Student: The target is a tail terminator from Caudoviricetes, the tailed phages: MTVQIIVPNDAEQAVIDELEARGYADAATIIPETKPQLFFRVLSVGGTQRDLVTDTPTMTIETFATLESTASQTANLVVGLLQAAARSGRMGGVPCYGLQVVSLPQNYPLPSVPTHKRYITTIAPALRRAVVNL

The starting design is a minibinder of 93 residues: NQELINFFELRLEYLERNIARLENLPPDASEAERAEIKAYMENIRESFEYMLQYSPSFEPLAGVFEDPSREISIAELKELARLIREAIARLAQ

Predicted complex (target, then binder):
Amino acid sequence: MTVQIIVPNDAEQAVIDELEARGYADAATIIPETKPQLFFRVLSVGGTQRDLVTDTPTMTIETFATLESTASQTANLVVGLLQAAARSGRMGGVPCYGLQVVSLPQNYPLPSVPTHKRYITTIAPALRRAVVNL
Amino acid sequence: NQELINFFELRLEYLERNIARLENLPPDASEAERAEIKAYMENIRESFEYMLQYSPSFEPLAGVFEDPSREISIAELKELARLIREAIARLAQ
Repeated sequence: MTVQIIVPNDAEQAVIDELEARGYADAATIIPETKPQLFFRVLSVGGTQRDLVTDTPTMTIETFATLESTASQTANLVVGLLQAAARSGRMGGVPCYGLQVVSLPQNYPLPSVPTHKRYITTIAPALRRAVVNL
Repeated sequence: NQELINFFELRLEYLERNIARLENLPPDASEAERAEIKAYMENIRESFEYMLQYSPSFEPLAGVFEDPSREISIAELKELARLIREAIARLAQ
């Protein structure tokens, strides 16, 4: 006899996988030691459970680039790309039922990374939970 | 039960947005837009599996939504929306 439980999916990996699928391979949950000219940090910062099988994680996406125009323009493109993913019903490999843009990209430099400009986007995708058998 | 209402409302909103999208789809729509719609059709089939688990009232649509070889029509999507609305109404009483 197995026990089924329904747990939150890995929202950070879902967004990272989507960015990679769209051609943005330098996305992770940490800031890398060797910093490319353009890279992303994806963090889940909480959120809520919406229903029996769905969560709405609140997530930040930090776009880092050595040129400010690149950081700004890329951050805007990322908003559109993630909205398109949500329209198609998947965020990476996770079923997705919508996306709230909690805040458009904000210009917010990070003093510990002075070589790059940083724009921060906050989103809340509606993501299906995972089923785990114990 | 509010959690079931929340479940149905989210899927209804998403479904109705895609019905409107399909009704307004130009004949020269891009390959990317058509791929998004195809992906949505896969998403709604997955959602239907859960709906059927929660209510037998969806059984009349099982032959459409659970058959991957079957193309789902706008009329069939609208019928699903109607059934979801009825489920929400019953739960809200």

How does it sit on the target?

Tutor: Every structure and outcome here is computed rather than measured, so statements about binding are predictions. Two binder helices meet the target. On the first, F7 lies against target D51 and V53, L10 against target R50, T54, Y97 and A126, and R11 forms a salt bridge with target D51. On the second, N43 hydrogen bonds to the target backbone, while E36 and E46 pair with target R87 and R128, respectively.

Student: Taking that as the working design, what does F to R at position 7 do?

Tutor: It is expected to hurt badly. Binder F7 covers target D51 and V53, whereas the arginine design cannot be placed reliably. A charged side chain probably makes a poor cover for the valine, even with an aspartate nearby.

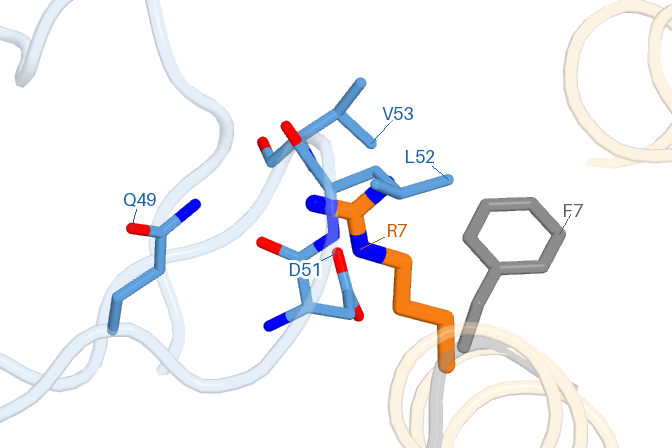
F to R at binder position 7, laid onto the earlier pose, with the old side chain gray, the new one orange and target Q49, D51, L52 and V53 blue. Here and below, any dashes link polar atoms that lie close in one sampled model; a bond that most other predictions lack is treated as absent in the text.

Student: And L to D at position 10?

Tutor: This too is expected to hurt greatly. The leucine nestles among target strand residues R50, T54, Y97 and A126. No dependable pose emerges with aspartate, which is likely too short and polar to fill that space.

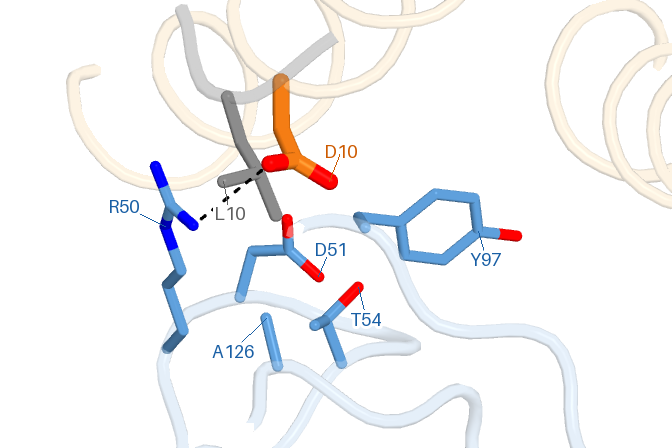
L to D at binder position 10, with target R50, T54, Y97 and A126.

Student: What about N to L at position 43?

Tutor: That substitution is expected to hurt. The asparagine hydrogen bonds to the backbone of target G89 and C96. Leucine is similar in size but its side chain cannot make those bonds, a plausible cause, though its placement is uncertain.

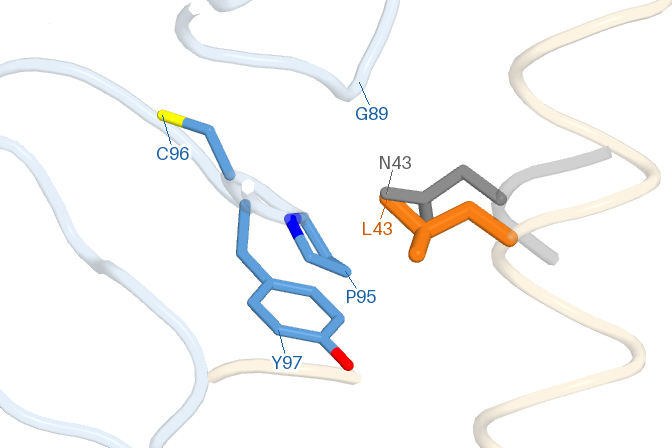
N to L at binder position 43, with target G89, C96 and Y97.

Student: How does L to F at position 4 fare?

Tutor: Little change is expected. The leucine has no consistent target contact, while phenylalanine reaches target L52. Other contacts come and go without net benefit, so the starting sequence remains the working design.

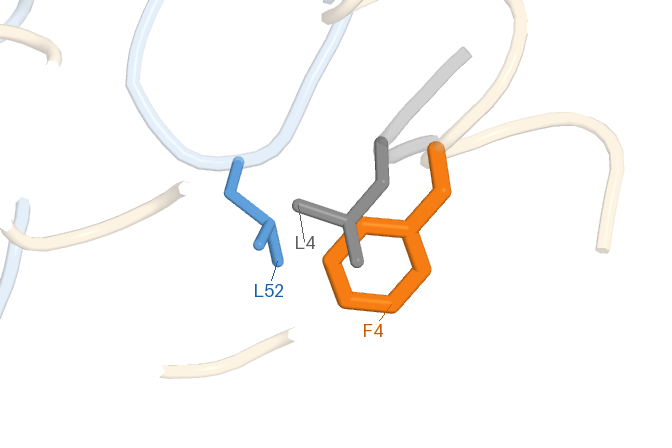
L to F at binder position 4, with target L52.

Student: What about Y to F at position 14?

Tutor: It is expected to help. The tyrosine hydrogen bonds to the backbone of target A86, R87 and G89. Phenylalanine gives up those bonds but keeps the ring against target G89 and Y97, and binder R17 gains a hydrogen bond to the backbone of that Y97. Perhaps the hydroxyl's bonds do not repay the cost of taking it out of water. F14 joins the working design.

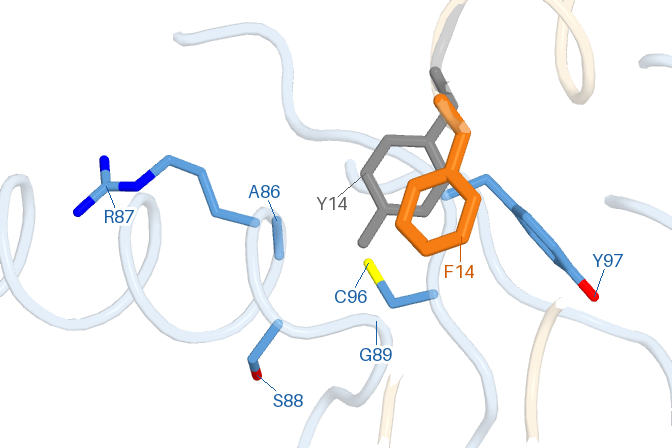
Y to F at binder position 14, with target A86, R87, G89 and Y97.

Student: And Y to A at position 40?

Tutor: This is also expected to help. The tyrosine only grazes target S88, while alanine rests against it and the two backbones form a hydrogen bond. The smaller side chain may let the second helix settle closer. Some contacts disappear, including binder E46's salt bridge to target R128, but the working design takes on A40.

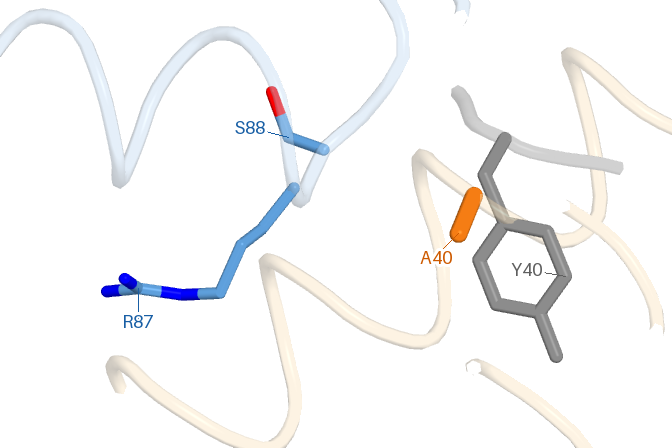
Y to A at binder position 40, with target R87 and S88.

Student: What does E to D at position 46 do?

Tutor: It is expected to make little difference. In the working design the glutamate now pairs with target R90, and the shorter aspartate pairs with target R128. One salt bridge seems as good as the other, and E46 stays.

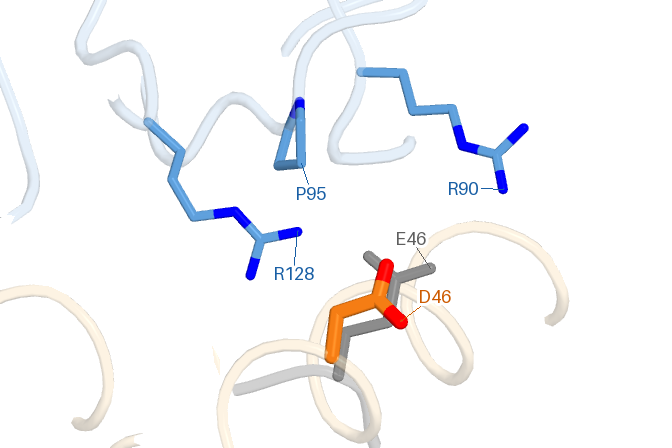
E to D at binder position 46, with target R90 and R128.

Student: How about R to D at position 11?

Tutor: That is expected to hurt severely. Besides its salt bridge to target D51, the arginine hydrogen bonds to target T54 and Y97 and leans on the tyrosine. The aspartate design has no trustworthy pose, but it would presumably lose that reach and put a negative charge near target D51.

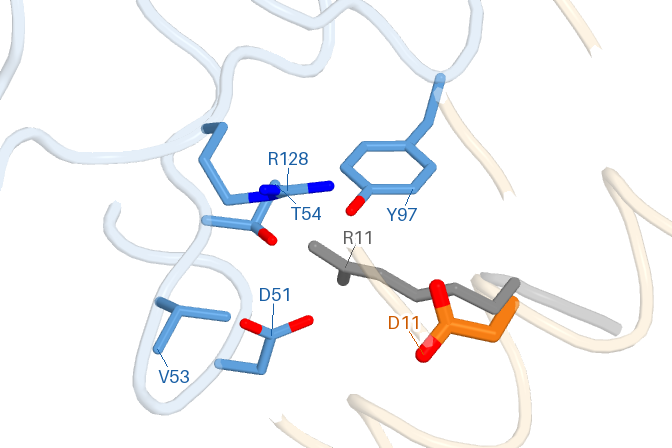
R to D at binder position 11, with target D51, T54 and Y97.

Student: And E to Q at position 9?

Tutor: The expected effect is neutral. Either side chain merely brushes target R50, so the charge here appears to matter little. The working design keeps E9.

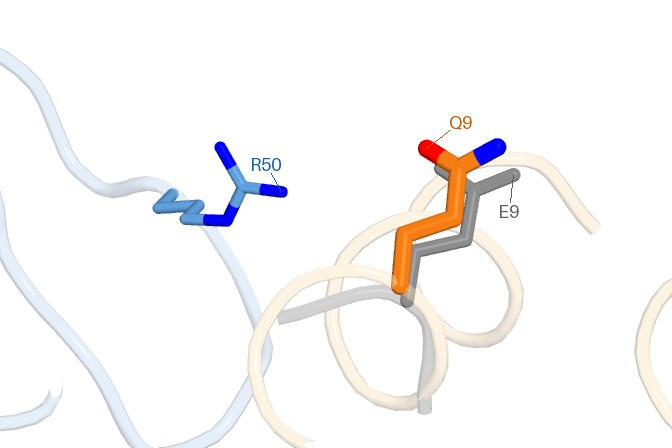
E to Q at binder position 9, with target R50.

Student: What happens with F to N at position 7?

Tutor: It is expected to hurt a great deal. The ring that covers target D51 and V53 is gone, and the design cannot be positioned with confidence. Since neutral asparagine and charged arginine both fare poorly, the position probably needs nonpolar bulk.

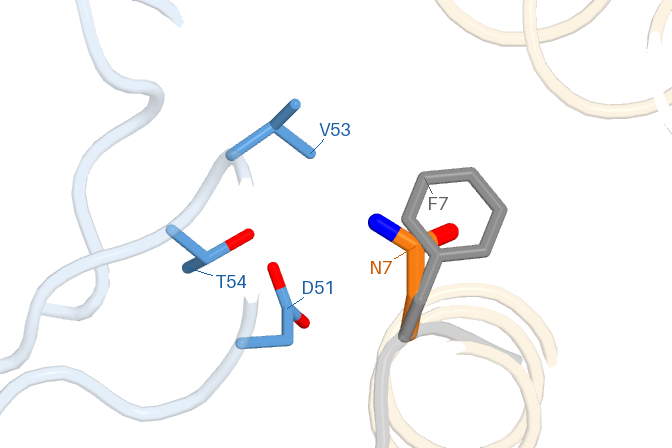
F to N at binder position 7, with target D51, V53 and T54.

Student: What about R to F at position 11?

Tutor: This design is expected to perform about the same. Phenylalanine loses the arginine's salt bridge and hydrogen bonds but still lies against target Y97. Binder E3 gains a hydrogen bond to the backbone of target L52, and binder F7 adds contacts with target D51 and T54, which may compensate. R11 stays.

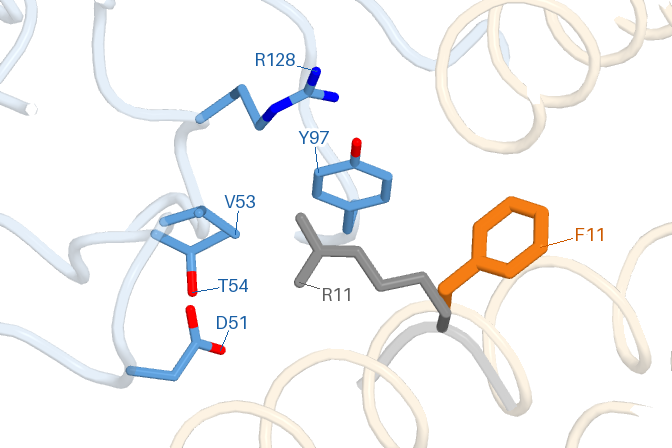
R to F at binder position 11, with target D51, T54 and Y97.

Student: And Y to E at position 50?

Tutor: That is expected to help greatly. The tyrosine simply rests against target R128, whereas glutamate forms a salt bridge with it. No other contacts change, which suggests that this arginine is better served by an opposite charge than by a ring. E50 joins F14 and A40 in the working design.

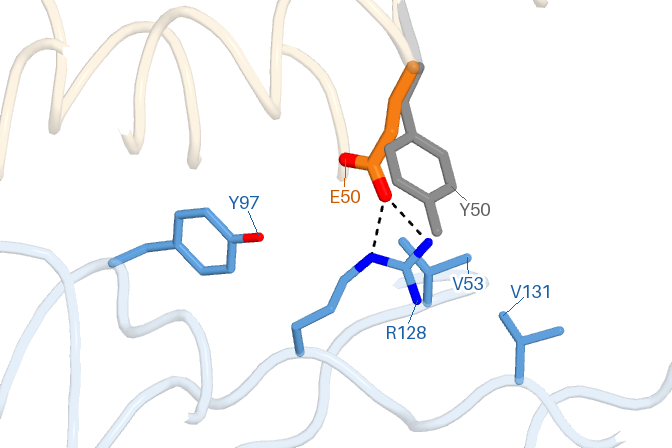
Y to E at binder position 50, with target V53, Y97 and R128.

Student: With E50 in place, what does R to F at position 11 do?

Tutor: Here it is expected to hurt badly. Again phenylalanine keeps contact with target Y97 and loses the polar bonds to target D51, T54 and Y97. The contacts do not clearly explain the different outcome. Binder R11 sits near the like-charged target R128, so one possibility is that binder E50 eases that repulsion and makes R11 more valuable. A substitution tolerated in one design need not be tolerated in another.

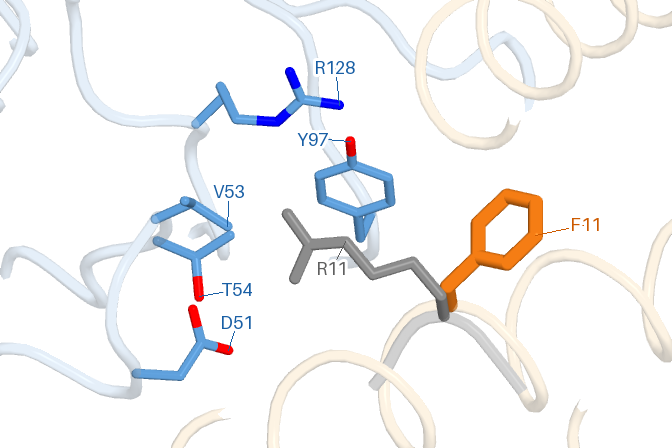
R to F at position 11 of the binder carrying E50, with target D51, Y97 and R128.

Student: How does L to E at position 10 fare?

Tutor: It is expected to hurt substantially. Glutamate forms a salt bridge with target R50, as does binder E9, and still touches target Y97, but the leucine's contacts with target T54 and A126 vanish. Taken with the aspartate design, this suggests that charge pairing cannot replace a snug nonpolar fit here.

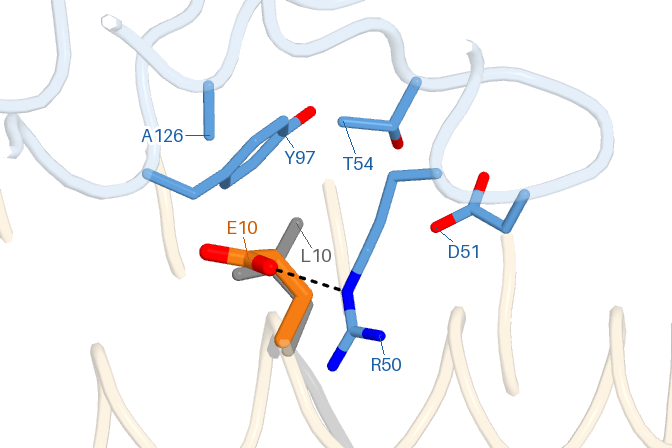
L to E at binder position 10, with target R50, T54, Y97 and A126.

Student: What about E to K at position 46?

Tutor: The reversal of charge is expected to hurt greatly. The salt bridge to target R90 is lost, and lysine finds no stable partner. It is probably repelled by target R90 and R128.

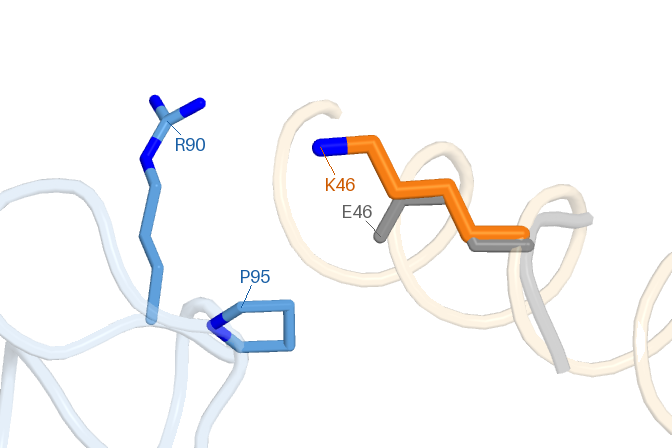
E to K at binder position 46, with target R90 and P95.

Student: And E to I at position 46?

Tutor: This is expected to hurt, though less than lysine. Isoleucine only skims target R90 and P95, with no salt bridge, and binder N6 and R11 lose hydrogen bonding to the target. The pattern fits a preference for negative charge, so E46 stays.

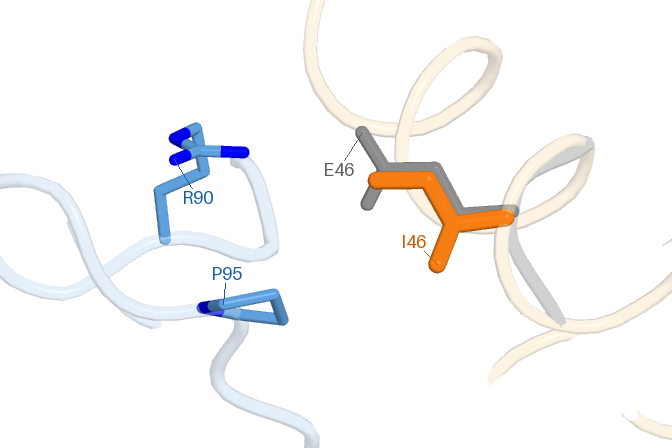
E to I at binder position 46, with target R90 and P95.

Student: Which design comes out best overall?

Tutor: The one combining Y to F at position 14, Y to A at position 40 and Y to E at position 50. It is predicted to be far better than the start, with a confidently modelled interface: NQELINFFELRLEFLERNIARLENLPPDASEAERAEIKAAMENIRESFEEMLQYSPSFEPLAGVFEDPSREISIAELKELARLIREAIARLAQ

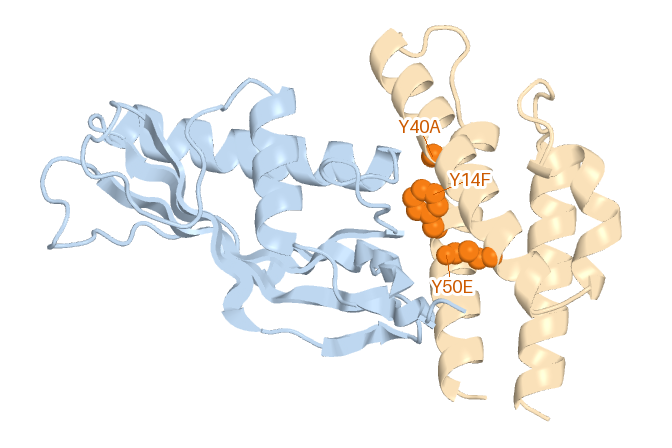
The whole final complex, with the target pale blue, the binder pale orange and side chains that differ from the start as orange spheres.

Student: So what does this target want from a binder?

Tutor: On the first helix, the predictions favor nonpolar F7, L10 and F14 over the target surface around V53, T54 and Y97. They also favor R11 paired with target D51, especially once binder E50 is present.

On the second helix, they favor a small residue at position 40 beside target S88, asparagine at 43 to bond with the target backbone, and acids at 46 and 50 facing target R90 and R128.

They argue against polar or charged residues at binder position 7, acids at 10 or 11, phenylalanine at 11 alongside E50, leucine at 43, and a positive or nonpolar side chain at 46.